Substitutions in a nanobody modelled against a Listeria DUF1433 protein

The target was a DUF1433 domain-containing protein from Listeria.

Target sequence: MKHLENRALFNEQKEKVTLYLKHNIPDFKTVTFTNEEFNPIGISIDGYINTDKNLSFTAGKDVKIFSCSDELDKMFKEPRKGYDEILSGLKSYED

Starting nanobody, numbered sequentially along the chain rather than by an antibody scheme: EVQLVESGGGLVQAGGSLRLSCVASGISVSRYLFAWYRQPPGNERDWVATIARRGTDYADSVKGRFTVSRDNAKNTLYLQMNSLEPEDTATYYCWDNKSSIWGQGTLVTVSS

Backbone model:
């Protein structure tokens, strides 16, 4: 039961990360998640986009915090929108 | 090998300010997630703040008084602590999410 609860929790967070990436990166195509874990800061999720491991990231819970490679950072449109801001503007979004 | 070295702790009067530093080596402060924790005397280690390339998060007890920041050129994290209170007395640690490495800590004592 705990494994199913954790998997559902991580899947929810991965969906939030995907929405964040899609919204803020015009050239976004795909995301690949490489790691997910609980640690002292809570949830962390690692991955990369567009099948390019140099476009890598680490995200915290609800994408409140987000770190990425220099290469990925350059692909973000500015100004960036946080996850909560994206949700408020995308109420008809079904993903 | 990853190393984190905290500094800047000391004795300060209530209402005062201190800036702590965490110098990282073997890991980029702009690519990964880092956090500040503190351990009050005789107590467990408490989360204080988290910093990433984008975004910060703070414990409710320090919001509005503490600010995290970084200097990518020096590969250094900072914790600016303002309006210090005796309850802020603790050993402060920085922590790195990627390697799960802790620094050795720096002691902050706030006198009334």

All structures and effects on binding described here were predicted by computer, and none was measured in the laboratory.

The first step, Y32F in CDR1, gave a variant expected to bind far more weakly than the template (the best design so far, here the starting nanobody). Y32 had formed a backbone hydrogen bond to target S67, which F32 only grazed. The neighbouring binder residue R31 also lost its hydrogen bonds to target S56 and T58 and its packing against target F57. Removing the hydroxyl may therefore have shifted the loop in this design.

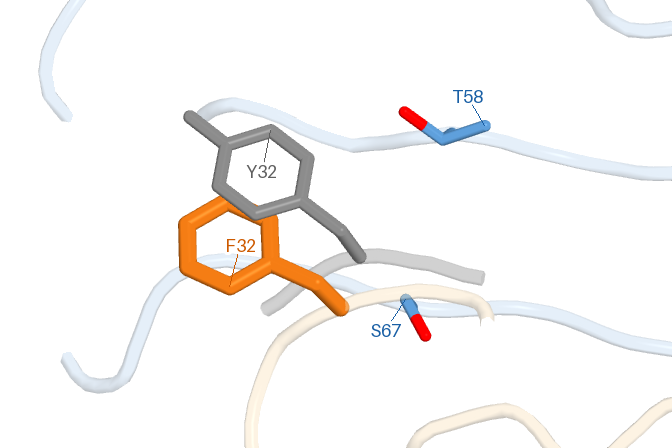
Y32F near target T58 and S67, with the old side chain gray, the new one orange and target residues blue. Here and below, any dashes link polar atoms that lie close in one sampled model; only those that persist from model to model count as bonds in the text.

With R31V, the predicted interface was far worse than the template's. R31 had hydrogen-bonded to target S56, T58 and the F57 backbone, and had lain against S56, F57, C68 and S69. V31 made just a backbone hydrogen bond to target S67, while binder Y32 lost its own bond to that residue and binder W95 came away from target N39. Valine presumably lacked both the reach and the polar tip needed here.

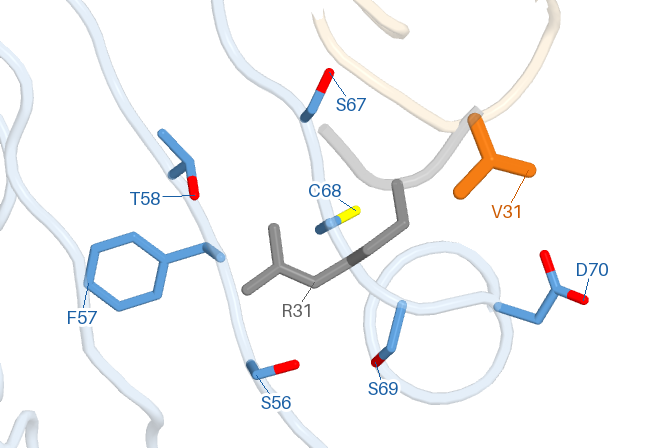
R31V with target S56, F57, T58 and S67 to D70.

Following the paired substitutions S30D and Y32E, predicted binding was reduced. D30 lost the faint contact that serine had made with target S67, C68 and D70, and E32 lost the backbone hydrogen bond to S67. Binder R31 gained a salt bridge to target D70 but gave up contacts with S56, F57 and T58. The added acids may have redirected the arginine, although their separate effects were unresolved.

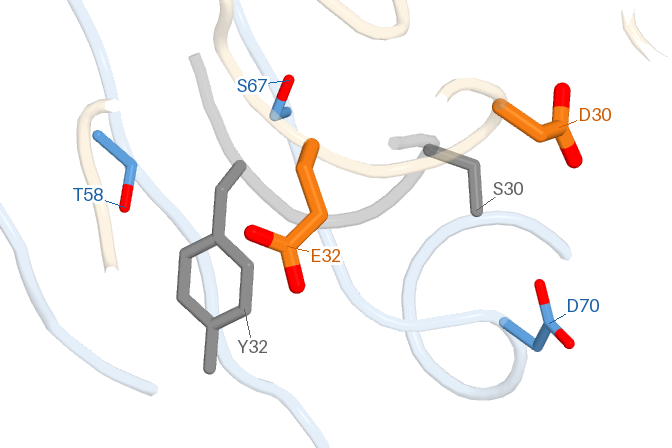
S30D and Y32E with target T58, S67 and D70.

In the modelled complex, R31N bound far less favorably than the template. Asparagine merely brushed target S67, C68 and D70, reproducing none of the arginine's hydrogen bonds, and binder R53 lost its backbone pairing with target F66. Polarity without length appeared insufficient.

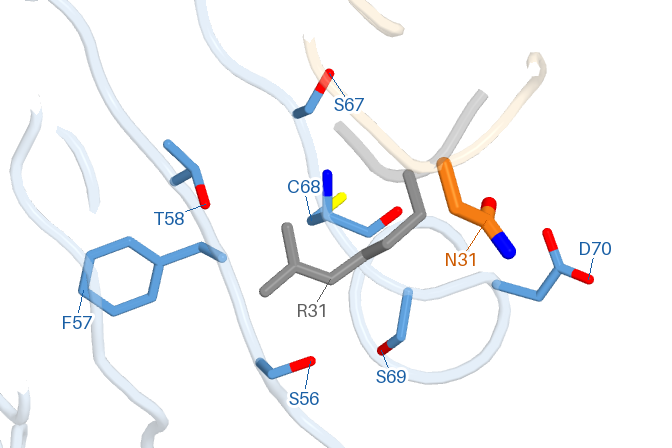
R31N with target S56, F57, T58 and S67 to D70.

R54L, in CDR2, amounted to a large downgrade in predicted binding. R54 had paired backbone to backbone with target F66, packed against F66 and R80, and formed salt bridges to D73 and E78, despite the nearby positive charge of R80. The variant could not be placed reliably on the target, so its contacts were unknown. Leucine would offer the acidic residues no polar partner.

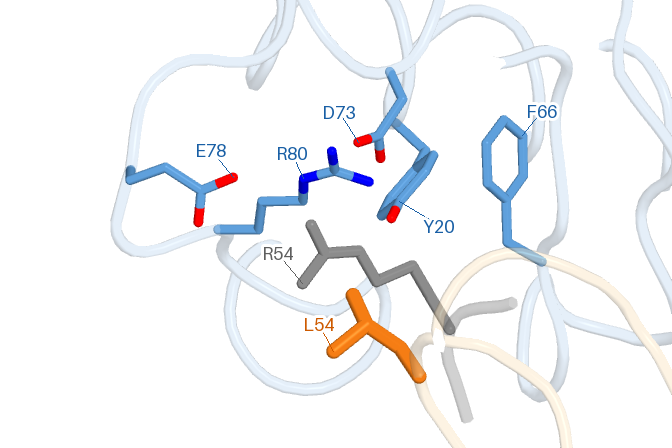
R54L with target F66, D73, E78 and R80.

A52P sharply lowered predicted affinity. A52 had rested against target I65 and F66, and the variant yielded no dependable binding arrangement. Proline restricts the backbone and lacks an amide hydrogen, so it may have distorted the adjoining stretch of CDR2 that paired with target F66.

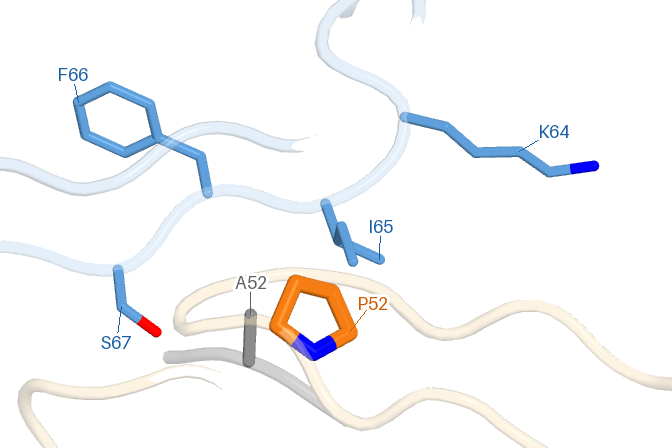
A52P laid onto the earlier design's pose, beside target I65 and F66.

The R53I variant was expected to bind much more weakly than the template. R53 had formed salt bridges to target D70 and D73, both in a helix, and hydrogen bonds to F66, S67 and the C68 backbone. No reliable complex emerged with isoleucine, which could supply neither the charge nor the side-chain hydrogen bonds that this acidic patch seemed to favor.

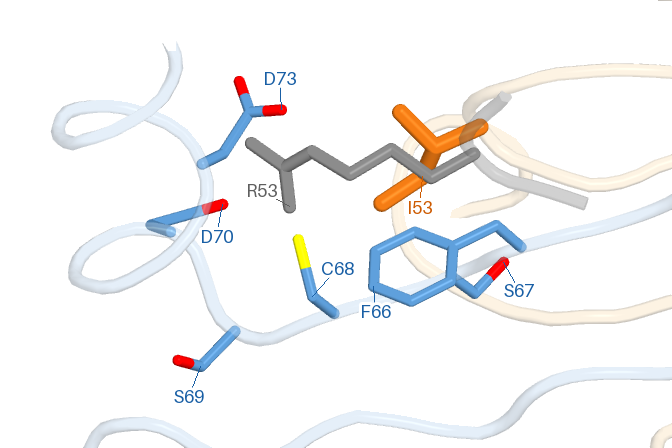
R53I with target F66 to D70 and D73.

For L33P in CDR1 combined with N97D in CDR3, the computed interface was better than the template's. L33 had packed against target I41, T58 and I65; proline kept the latter two and added S67, although binder Y32 lost its backbone hydrogen bond to that serine. N97 had rested on target I41, whereas D97 hydrogen-bonded to N39 and S44, close to the like-charged E37. A stiffer CDR1 or the new hydrogen bonds could have contributed, and this step did not distinguish them. Both substitutions entered the template.

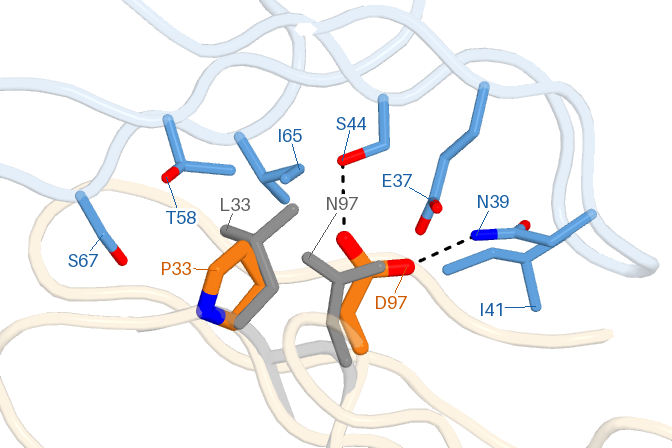
L33P and N97D with target E37, N39, I41, S44, T58, I65 and S67.

After R54W, predicted binding fell steeply. In the new template, R54 still paired with the target F66 backbone, packed against F66 and R80, and formed a salt bridge to E78. The tryptophan variant had no trustworthy placement. Its broad double ring may have fitted poorly in the space used by the flexible arginine.

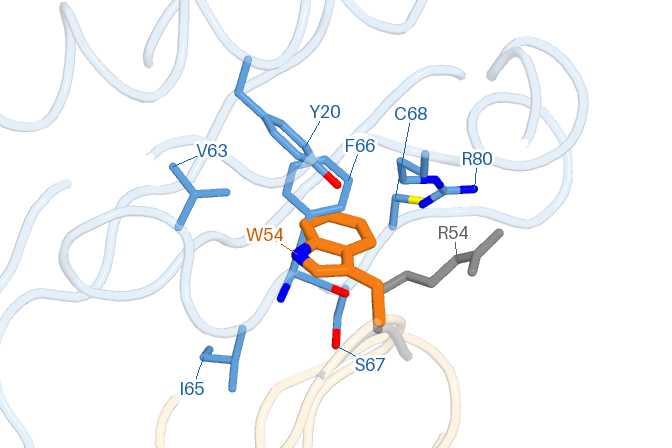
R54W laid onto the earlier design's pose, with target Y20, I65, F66 and R80.

When modelled with the target, R31K bound less favorably than the template. Lysine made only a backbone hydrogen bond to target S67, in place of the arginine's bonds to S56 and T58 and its surrounding packing. Binder D97 also lost its hydrogen bond to target S44. Because the charge was retained, this result and those for valine and asparagine pointed to a need for arginine's flat guanidinium group, which can donate several hydrogen bonds at once.

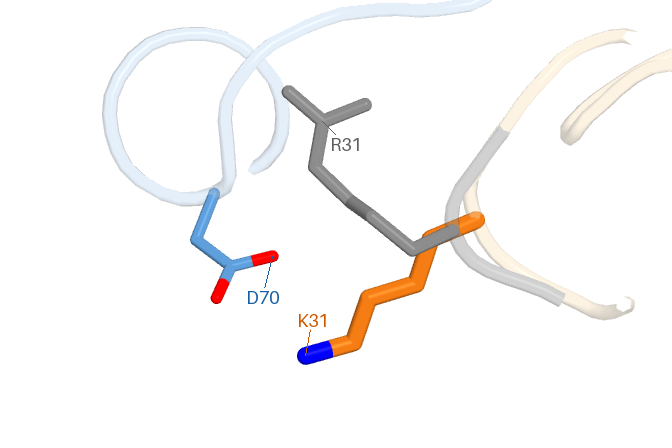
R31K near target D70, with the old binder laid onto the new pose.

Y32L together with R54K was a large setback for predicted binding, and no credible complex was obtained. Y32 had been only lightly in contact with target T58 and S67, while R54 had engaged F66, E78 and R80. Lysine would preserve the charge but not the flat surface of arginine. The loss could not be assigned to either substitution alone.

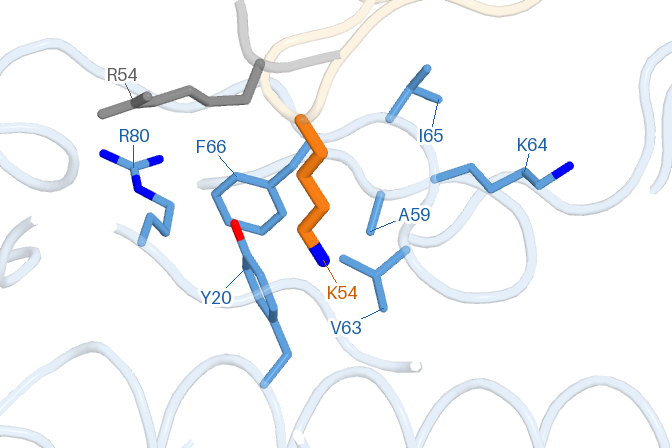
R54K laid onto the earlier design's pose, with target Y20, F66 and R80.

The combination of R53Y and D97Y greatly lowered predicted affinity and again left the binder's position uncertain. It removed the charge that had bridged to target D70 and D73, and put a bulky ring where aspartate had hydrogen-bonded to target N39 and S44. Either change could have been responsible, although the outcome agreed with that of R53I.

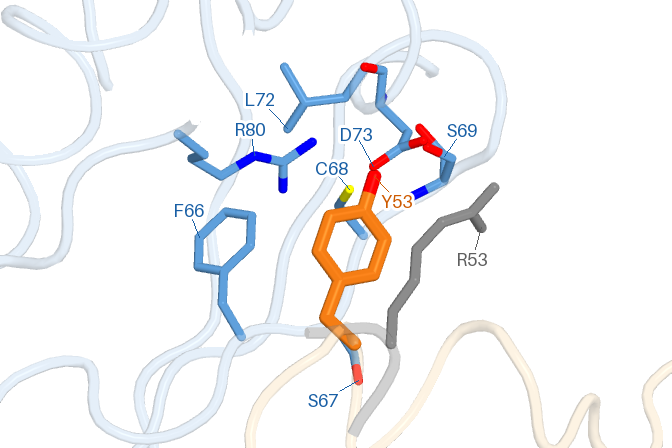
R53Y laid onto the earlier design's pose, with target F66 to S69 and D73.

The R54Y variant was predicted to bind more strongly than the template. Tyrosine preserved the backbone pairing with target F66 and the packing against F66 and R80. It gave up the salt bridge to E78, but packed against and hydrogen-bonded to D73, and no longer placed a positive charge beside R80. Positive charge was thus dispensable. Taken with the leucine and tryptophan results, this suggested that the site suited a flat group of moderate width with a hydrogen-bonding tip. R54Y was carried forward.

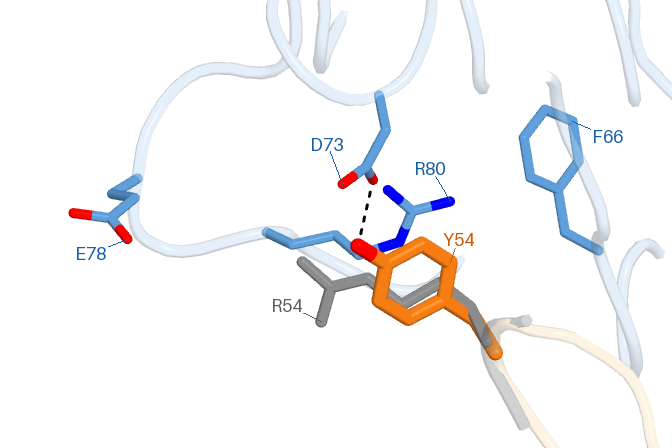
R54Y with target F66, D73, E78 and R80.

With D57Q in CDR2, the modelled interface was far poorer than the template's. Binder D57 had packed against target K64 and formed a salt bridge with it. The variant adopted a different pose, in which Q57 lay on target S67 and hydrogen-bonded to D73 and the C68 backbone. These new contacts did not compensate, suggesting that the charge pair had helped to hold the original orientation.

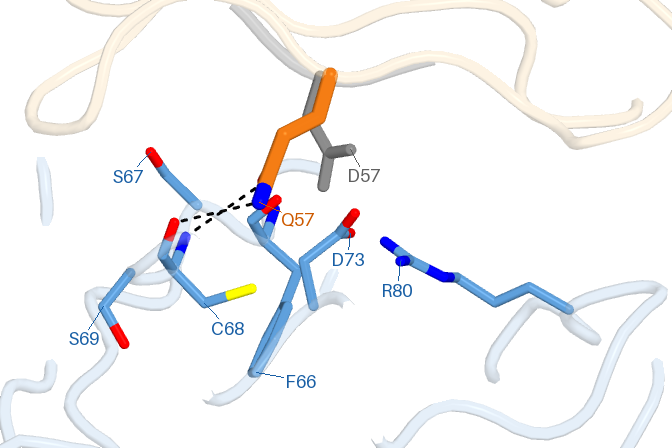
D57Q with target S67, C68 and D73, showing the old binder laid onto the new pose.

Following R53K, computed binding was reduced. Lysine kept the salt bridges to target D70 and D73 and the contacts with S67, but lost the packing on D73 and the hydrogen bond to the C68 backbone. Elsewhere, binder R31 lost its bond to target T58, and binder D57 its salt bridge to target K64. The decline was milder than with isoleucine, consistent with charge providing part of the contribution and the guanidinium group adding more.

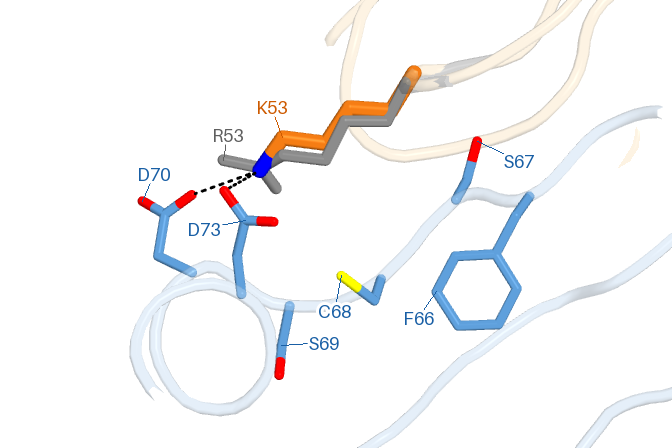
R53K with target S67, C68, D70 and D73.

In the model, Y54L bound far less favorably than the template, with no well-defined placement on the target. Leucine removed both the ring that had lain against target F66, D73 and R80 and the hydroxyl available to bond with D73. It had now fared poorly in place of both arginine and tyrosine, suggesting that hydrophobic bulk alone did not satisfy this site.

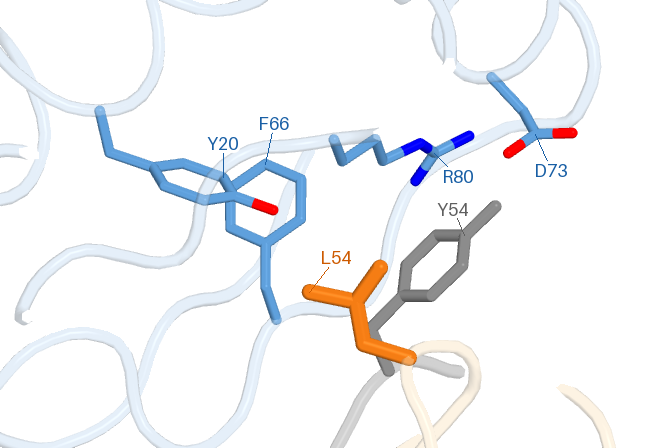
Y54L with target Y20, F66, D73 and R80.

D97N, which restored the starting residue, was an upgrade in predicted binding. D97 had hydrogen-bonded to target N39 and S44 and packed on I41, but sat near the acidic E37 and D46. Asparagine retained only the bond to S44, so the gain probably came from relief of charge repulsion. This also hinted that L33P had driven the earlier joint improvement, although it was never tested alone. N97 was kept in the template.

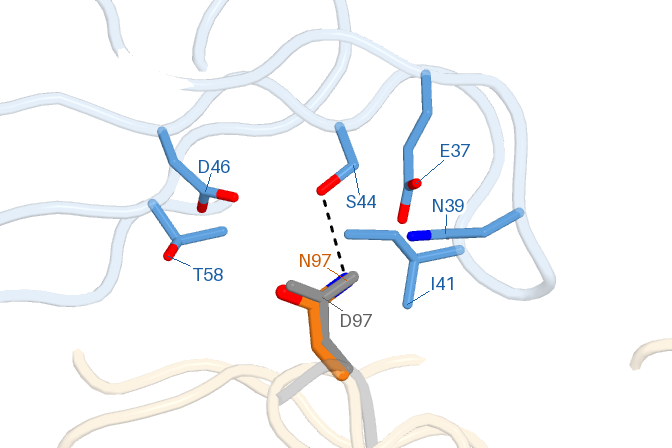
D97N with target E37, N39, I41, S44 and D46.

Introducing S30E and Y32F together left predicted affinity about unchanged. S30 had only skimmed target S67 and C68, and E30 brought a negative charge near target D70. F32, like the tyrosine, made marginal contact with S67, while binder R31 lost its packing on target S56 and F57. The contacts did not clearly explain why Y32F was tolerated here after its large cost in the first step; the intervening substitutions or E30 may have mattered. The template was retained.

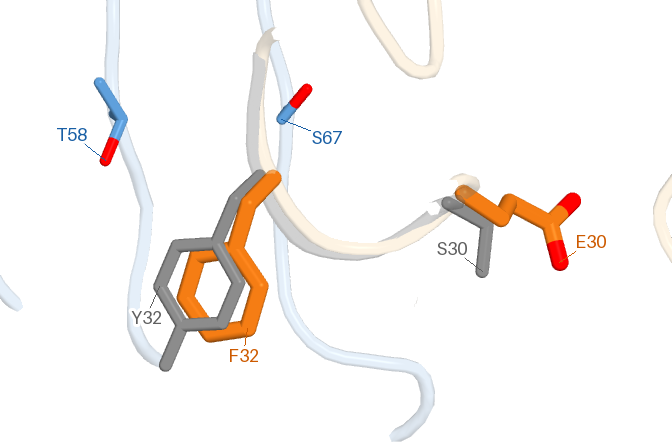
S30E and Y32F with target T58 and S67.

The best design overall was the template obtained after D97N, which differed from the starting nanobody only by L33P and R54Y. It was predicted to bind far better than the start, and its interface was modelled with confidence.

Final sequence: EVQLVESGGGLVQAGGSLRLSCVASGISVSRYPFAWYRQPPGNERDWVATIARYGTDYADSVKGRFTVSRDNAKNTLYLQMNSLEPEDTATYYCWDNKSSIWGQGTLVTVSS

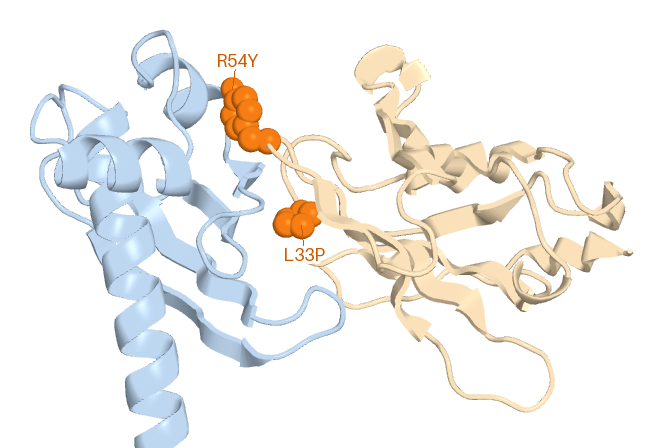
The whole final complex, with the target pale blue, the binder pale orange and the side chains that differ from the start as orange spheres.

The predictions favored a binder anchored along target I65 to C68, with arginine at binder position 53 to engage D70, D73 and the C68 backbone, and at position 31 to reach S56 and F57. Position 54 did best with tyrosine, a flat, neutral side chain that packed on target F66 and R80 and hydrogen-bonded to D73. The preferred design also had a small alanine at 52, proline at 33 against target I41, T58, I65 and S67, an acid at 57 opposite target K64, and a neutral amide at 97 bonding to target S44. Binder Y37, T50, W95 and W102 covered target N39 to I41 but were never varied.

The models disfavored replacing either arginine, even with lysine, as well as proline at 52, leucine or tryptophan at 54, loss of the charge at 57, and an acid at 97 near target E37 and D46. Positions 30 and 32 made little contact in the best design, but changes there brought no predicted gain and tended to disturb binder R31.